The target is a caspase-2-like protein from the abalone Haliotis, possibly a single domain of it. The binding site spans helices and neighboring loops, mixing hydrophobic side chains with several glutamates.

Target sequence: MEAVHRDILRKNHSCLVQAIKHVEEVVDKLVQFEVLTIFMKAEIIEKPRTFFDRVRALLDTLPRRGPQAYTLFCKALEECGEIQAMTLLGLETEYPHGHDDLGGYLCMDSIPLRPRTQFKSGSIPFSLGLCR

The binder is a 118-residue nanobody, starting as: QVQLQESGGGLVQPGGSLRLSCAASGSTRYIFEMGWYRQVPGKERELVATITNLGLTNFADSARGRFTISRGNAKNTVYLQMNNLKPEDTAVYYCWSENYRTGTGGTWGQGTQVTVSS

Predicted complex (target, then binder):
């Protein structure tokens, strides 16, 4: 992973731990993308005792997973509808800034379940310090 | 489906300056990094500078301190300000963008020639 991408993950570590809602689905995508192995999935999902420790294990593993790991992590977040994590990374989303949207819980194709209308609200310019 | 359009290349004397511009069009929503690479004939493309969607920059050692990189207001344009140009900066300069939806490798522009006459 490039140093600038490692810096992004390091600076947003605590916020990402709070923002990721479906860590096992994200890890499954990263296994599919060959960023993680099945052995690494077991270490990330099965060994930690808490949900937050699973997210920490994922974020601590990614910097060691090659030059494409950050790009494919962003792709996995988008395919899993991890809207809060995407906003922290400055990534645009197709869903309104909100919660409980069906797209946010489905690690499916990037086809939205709602009519494509306008991009809004996902453009919050920076972290508001909500993750302190 | 991202297209990159470079501009601003040309001929300049040693010690001169050029500003390269690159505009991205198409599916630009998923771009999280843009930048510039250069290629001298017979050599591999090499990094010059990149900038992330969060404003973090990376420079090759040869560019650090002489070149600056910035993004436009809409984040679909990247600029490379090249100062104190040297004959060894002569190359084709390629705009590059990375898109997280299309996978790795990024998208390249067609390139713009920069020539620094000695």
């Amino acid at each position: 992973m490039e140093a600038v991408h490692r810096d992004i993950l390091r600076k947003n570590h605590s916020c990402l731990v709070q923002a990721i809602k479906h860590v096992e689905e994200v890890v499954d995508k990263l296994v599919q993308f060959e960023v993680l192995t099945i052995f690494m999935k077991a270490e990330i999902i099965e060994k930690p005792r808490t949900f937050f420790d699973r997210v920490r294990a994922l974020l601590d593993t990614l910097p060691r997973r090659g030059p494409q790991a950050y790009t494919l992590f962003c792709k996995a977040l988008e395919e899993c509808g991890e809207i809060q994590a995407m906003t922290l990374l400055g990534l645009e989303t197709e869903y309104p800034h909100g919660h409980d949207d069906l797209g946010g819980y489905l690690c499916m194709d990037s086809i939205p379940l709602r009519p494509r209308t306008q991009f809004k609200s996902g453009s919050i310019p920076f972290s508001l310090g909500l993750c302190r | 489906q991202v297209q990159l359009q470079e501009s601003g290349g040309g001929l300049v004397q040693p010690g001169g300056s050029l500003r390269l511009s690159c505009a991205a069009s198409g599916s630009t929503r998923y771009i999280f990094e843009m930048g510039w690479y250069r290629q001298v004939p017979g050599k591999e493309r090499e990094l010059v500078a990149t900038i992330t969607n969060l404003g973090l920059t990376n420079f090759a050692d040869s560019a650090r301190g002489r070149f600056t990189i910035s993004r436009g207001n809409a984040k679909n344009t990247v600029y490379l300000q090249m100062n104190n140009l040297k004959p060894e900066d002569t190359a084709v300069y390629y705009c590059w963008s990375e898109n997280y939806r299309t996978g790795t490798g990024g998208t390249w522009g067609q390139g713009t020639q920069v020539t620094v006459s000695s």

Numbering runs sequentially along each chain, without an antibody scheme. All structures and mutation effects are inferred from computed predictions, and none is measured. Each mutant is compared with the parent sequence, the best design so far, and its mutations are kept only if predicted binding improves.

## Mutant 1: Y100N

Problem: What happens when Y100N puts a small amide in place of an aromatic ring in CDR3?

Solution: Computed binding drops sharply. The tyrosine lies against target C74, E78 and L91 and hydrogen-bonds to the backbone of E92. Asparagine probably cannot span that surface, and the nanobody is no longer placed reliably.

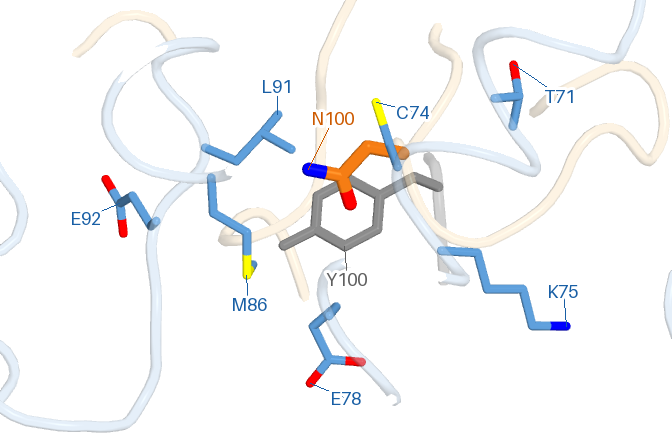
Y100N is overlaid on the parent pose near target C74, E78 and L91, with the old side chain gray, the new orange and target residues blue. Here and below, any dashes link polar atoms that lie close in one sampled model; only those that persist from model to model count as bonds in the text.

## Mutant 2: Y30I

Problem: How does Y30I, a branched aliphatic replacement in CDR1, fare?

Solution: It is predicted to weaken binding greatly. Binder Y30 only grazes target E94, so its contacts do not explain why the mutant lacks a dependable pose.

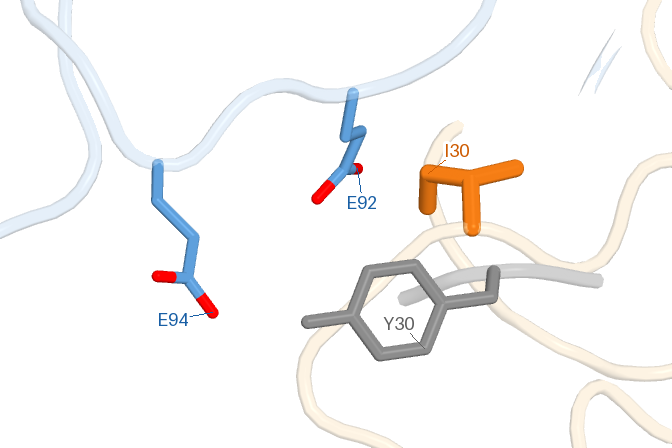
Y30I is overlaid on the parent pose beside target E92 and E94.

## Mutant 3: E33A/L56T

Problem: What follows from shortening side chains in CDR1 and CDR2 with E33A/L56T?

Solution: Computed binding goes far down, and the docking becomes uncertain. In the parent sequence, E33 hydrogen-bonds to target H5, while L56 rests on target V4 and I8. Alanine cannot make that bond and threonine offers less hydrophobic surface, so either mutation could be responsible.

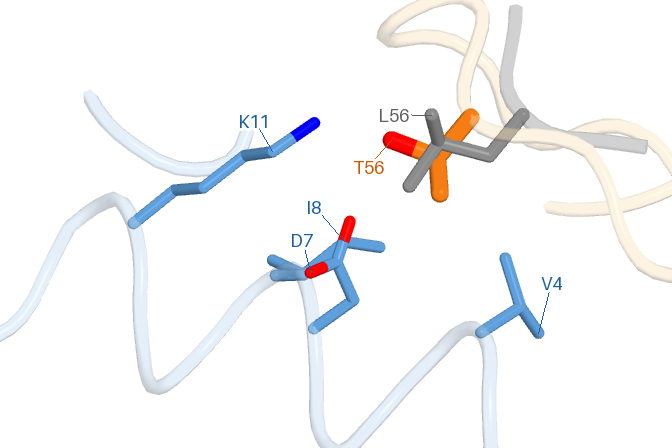
L56T is shown with target V4, D7, I8 and K11.

## Mutant 4: R29N/Y30G

Problem: What if R29N/Y30G removes a charge and a ring from CDR1?

Solution: Computed binding goes up, and both mutations are kept. Binder N29 still touches target E94 without the arginine's salt bridge, and G30 makes no lasting contact. CDR3 gains, however: Y100 hydrogen-bonds to target E78, R101 leans on that same glutamate, and T104 meets target T71. A less bulky CDR1 may let CDR3 settle closer, though neither mutation can be credited alone.

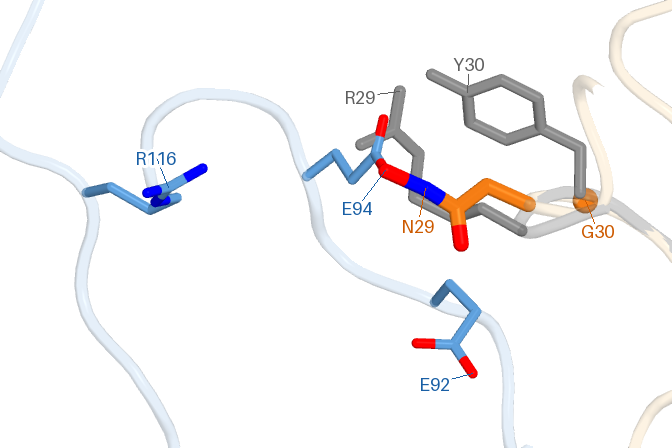
R29N/Y30G is shown with target E92, E94 and R116.

## Mutant 5: E98T/R101Q

Problem: How does CDR3 respond when E98T/R101Q neutralizes two charges?

Solution: Predicted binding is much weaker. Binder R101 forms salt bridges with target E78 and E94, whereas glutamine manages only a hydrogen bond to E78. Binder position 98 skims target T71 either way, and T104 loses its contact there. The lost charge pairing is a plausible cause, but is not tested separately.

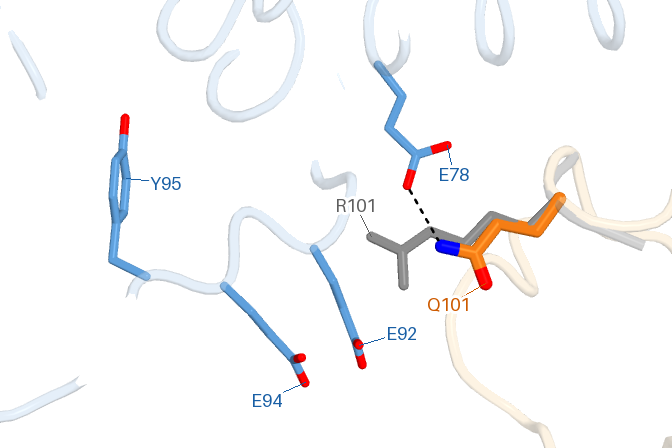
R101Q appears beside target E78, E92 and E94.

## Mutant 6: N58R

Problem: What does a long, positive side chain do in CDR2, as in N58R?

Solution: It is predicted to strengthen binding and joins the parent sequence. The asparagine has no consistent partner, but arginine reaches target E2 and V4, forming a salt bridge with E2. Its length and charge appear to suit this acidic spot.

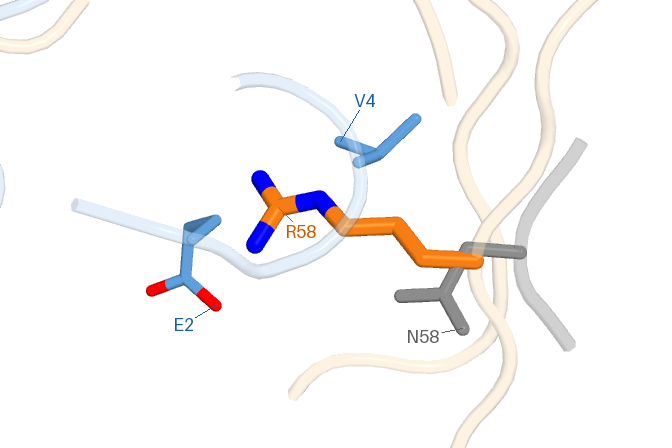
N58R is shown with target E2 and V4.

## Mutant 7: L56W

Problem: What comes of enlarging a CDR2 side chain with L56W?

Solution: Computed binding stays about level, so leucine remains. Tryptophan keeps the contacts with target V4 and I8 and adds D7 and K11, while binder T52 loses touch with target V4. The gains and the loss may cancel.

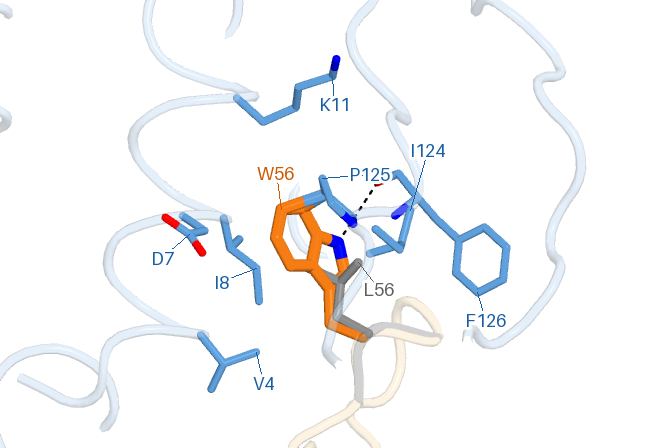
L56W is shown near target V4, D7, I8 and K11, with the old binder overlaid on the new pose.

## Mutant 8: L56G

Problem: And if L56G removes that side chain altogether?

Solution: Computed binding rises, and G56 is carried forward. Leucine sits against target V4 and I8, whereas glycine merely brushes V4, so contacts do not explain the gain. Glycine's backbone freedom may let CDR2 turn more comfortably.

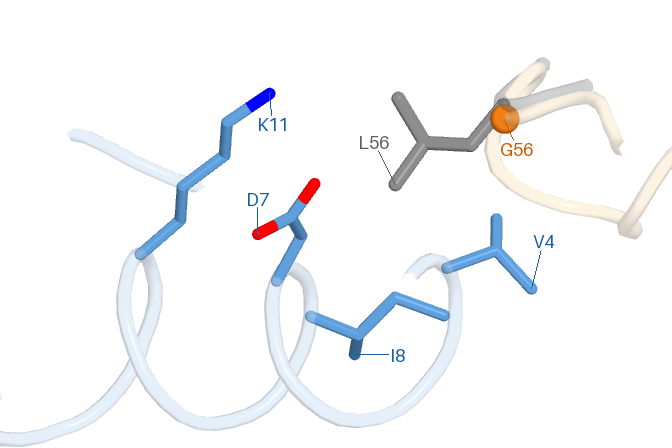
L56G appears with target V4, D7, I8 and K11.

## Mutant 9: Y100N

Problem: With CDR1 and CDR2 now altered, what does Y100N do in CDR3?

Solution: Again computed binding falls steeply, leaving no trustworthy pose. The tyrosine now covers target T71 as well as C74, E78 and L91, and still bonds to the E92 backbone. The gains elsewhere evidently cannot make up for it.

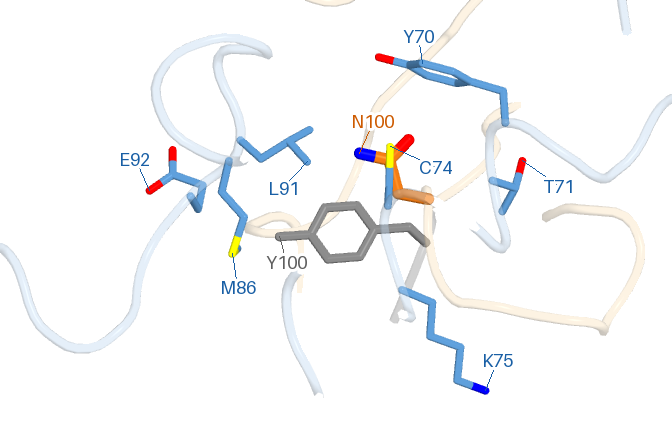
Y100N is overlaid on the parent pose near target T71, C74, L91 and E92.

## Mutant 10: N29Y

Problem: What is the effect of adding a ring to CDR1 with N29Y?

Solution: Predicted binding hardly moves, and N29 stays. Asparagine just brushes target E92. Tyrosine lies along target E92, T93 and E94, hydrogen-bonding to E78 and to the backbone of E92 and E94. These extra bonds may only repay the cost of displacing water from polar groups.

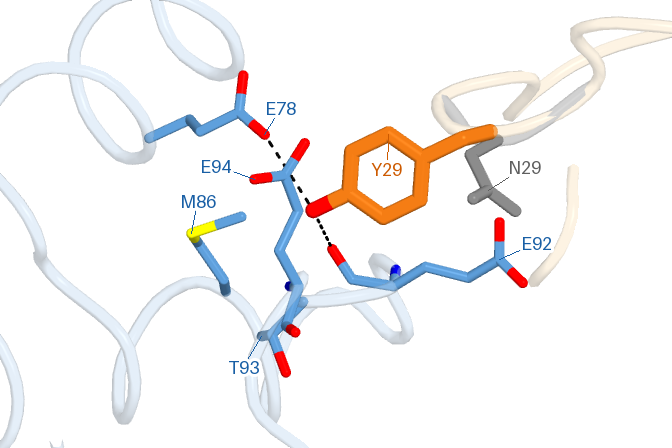
N29Y is shown with target E78, E92, T93 and E94.

## Mutant 11: L54I

Problem: What happens when L54I swaps a CDR2 leucine for its isomer?

Solution: Computed binding goes down. Leucine touches both I8 and L89 of the target, but isoleucine holds only I8, and binder T104 loses a hydrogen bond to target Q68. Both side chains are hydrophobic, so the position of the branch probably matters.

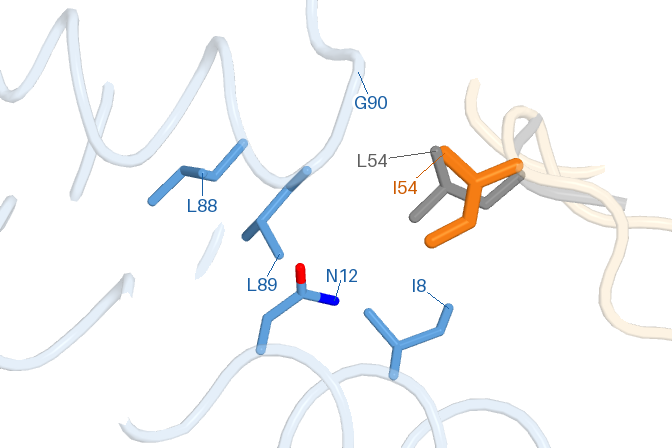
L54I appears beside target I8, L88 and L89.

## Mutant 12: N53R/L54F

Problem: How do two larger neighbors in CDR2, N53R/L54F, fare?

Solution: They are predicted to weaken binding severely, and no clear arrangement emerges. Binder N53 hydrogen-bonds to the target backbone at L89 and G90, while L54 nestles against target I8 and L89. Either larger residue could crowd this close fit.

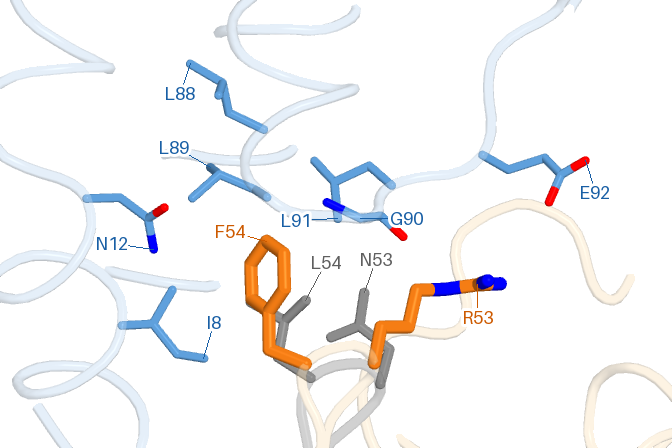
N53R/L54F is shown with target I8, L89 and G90.

## Mutant 13: F32S

Problem: What if F32S makes a CDR1 position small and polar?

Solution: Predicted binding weakens. Phenylalanine rests on target Y70 and T71, whereas serine finds no stable contact. Binder Y100 also loses target T71, which suggests that the F32 ring helps seat CDR3.

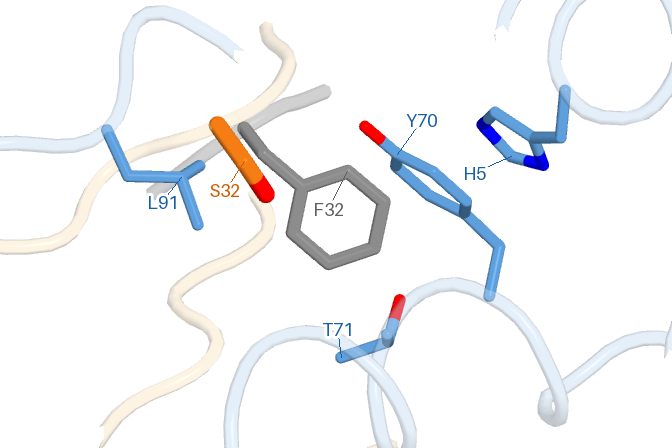
F32S appears with target H5, Y70, T71 and L91.

## Mutant 14: R58Y/Y100V

Problem: What results when R58Y/Y100V gives CDR2 a tyrosine and takes one from CDR3?

Solution: Computed binding plunges, and the complex cannot be modelled with confidence. The mutant gives up both the salt bridge to target E2 and the ring over target T71, C74, E78 and L91. The Y100N results make the ring a likely factor, although the two effects are not separated.

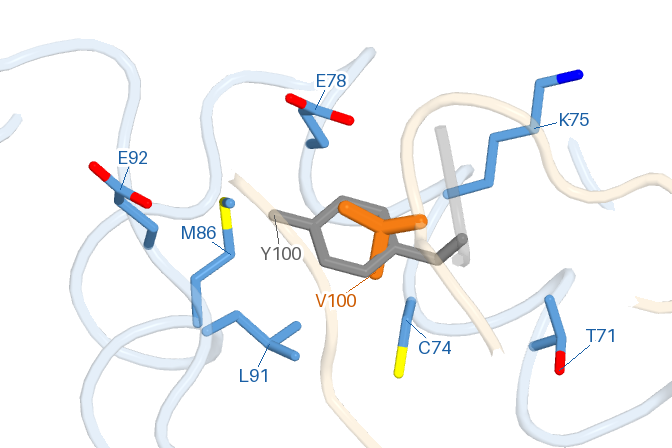
Y100V is shown with target T71, C74, E78 and L91.

## Mutant 15: G30D/Y100R

Problem: What do new charges in CDR1 and CDR3, G30D/Y100R, bring?

Solution: They bring a large fall in computed binding and an unsettled pose. Arginine might seem suited to target E78, but probably cannot copy the tyrosine's fit against C74 and L91. Binder G30 lightly touches target E92, which could repel an aspartate. Either change may contribute.

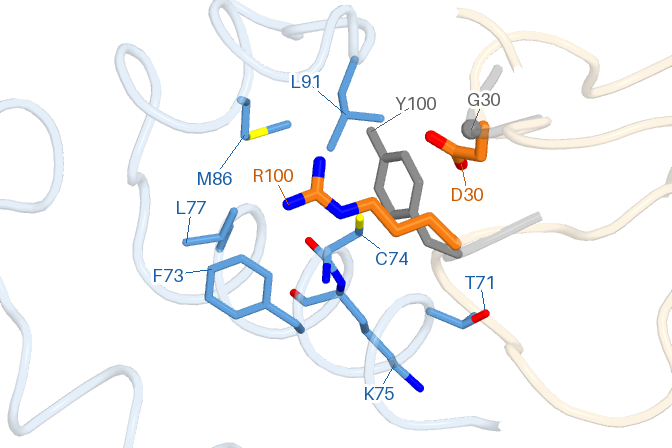
G30D/Y100R is overlaid on the parent pose with target T71, C74, K75 and L91.

## Mutant 16: R58E

Problem: What happens when R58E reverses a charge in CDR2?

Solution: Computed binding declines. Arginine pairs with target E2 and lies against V4, while glutamate only skims target A3 and V4. Binder Y100 also loses target T71. Together with N58R, this supports a preference for positive charge here.

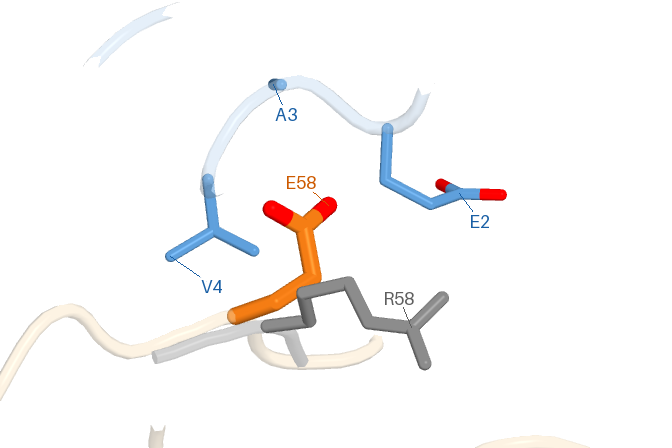
R58E appears beside target E2, A3 and V4.

## Mutant 17: G56S

Problem: How does a small side chain in CDR2, G56S, compare with none?

Solution: It is predicted to weaken binding. Serine adds a faint touch on target I8 to glycine's on V4, but binder R58 loses its packing against target V4. Since leucine also trails glycine, and tryptophan only matches leucine, backbone freedom may matter more here than contact.

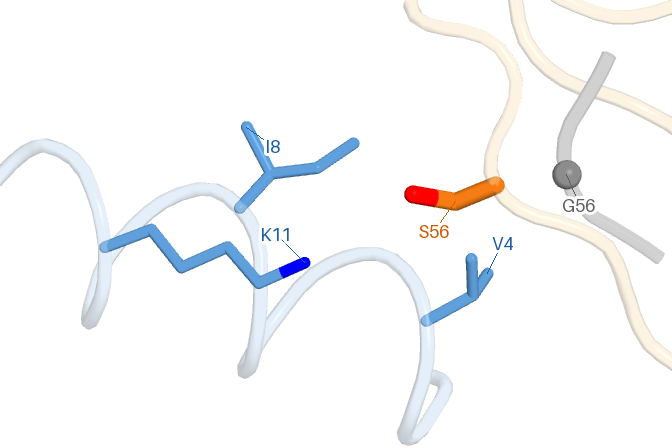
G56S is shown with target V4, I8 and K11.

## Mutant 18: T52P

Problem: What does the proline of T52P do in CDR2?

Solution: Computed binding goes down heavily, with no reliable placement of the nanobody. Threonine sits against target V4. Proline restricts the backbone and removes its amide hydrogen, which may distort the loop carrying binder N53 and L54.

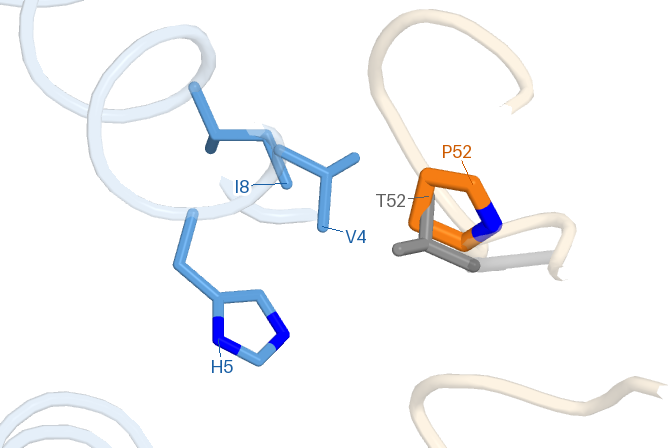
T52P appears with target V4, H5 and I8.

## What the target wants

The best design is mutant 8, carrying R29N/Y30G/L56G/N58R. Its interface is confidently modelled, and its predicted binding is far stronger than that of the starting design.

Final sequence: QVQLQESGGGLVQPGGSLRLSCAASGSTNGIFEMGWYRQVPGKERELVATITNLGGTRFADSARGRFTISRGNAKNTVYLQMNNLKPEDTAVYYCWSENYRTGTGGTWGQGTQVTVSS

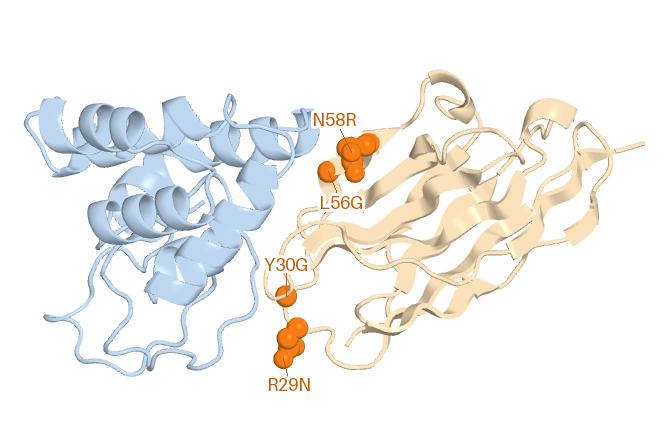
The final complex has the target in pale blue and the binder in pale orange, with side chains that differ from the start as orange spheres.

The predictions favor aromatic rings at two binder positions: Y100 over target T71, C74, E78 and L91, and F32 against target Y70 and T71. In CDR2 they favor leucine at 54 to bridge target I8 and L89, glycine at 56, and arginine at 58 to pair with target E2. In CDR1, N29 and G30 are favored as a pair.

They also support keeping binder R101 for target E78, N53 for the target backbone at L89 and G90, and E33 for target H5, though that evidence comes only from double mutants.

The predictions disfavor removing either ring, isoleucine at binder position 30 or 54, proline at 52, serine at 56 and negative charge at 58. Extra contact from large rings at 29 or 56 brings no computed gain.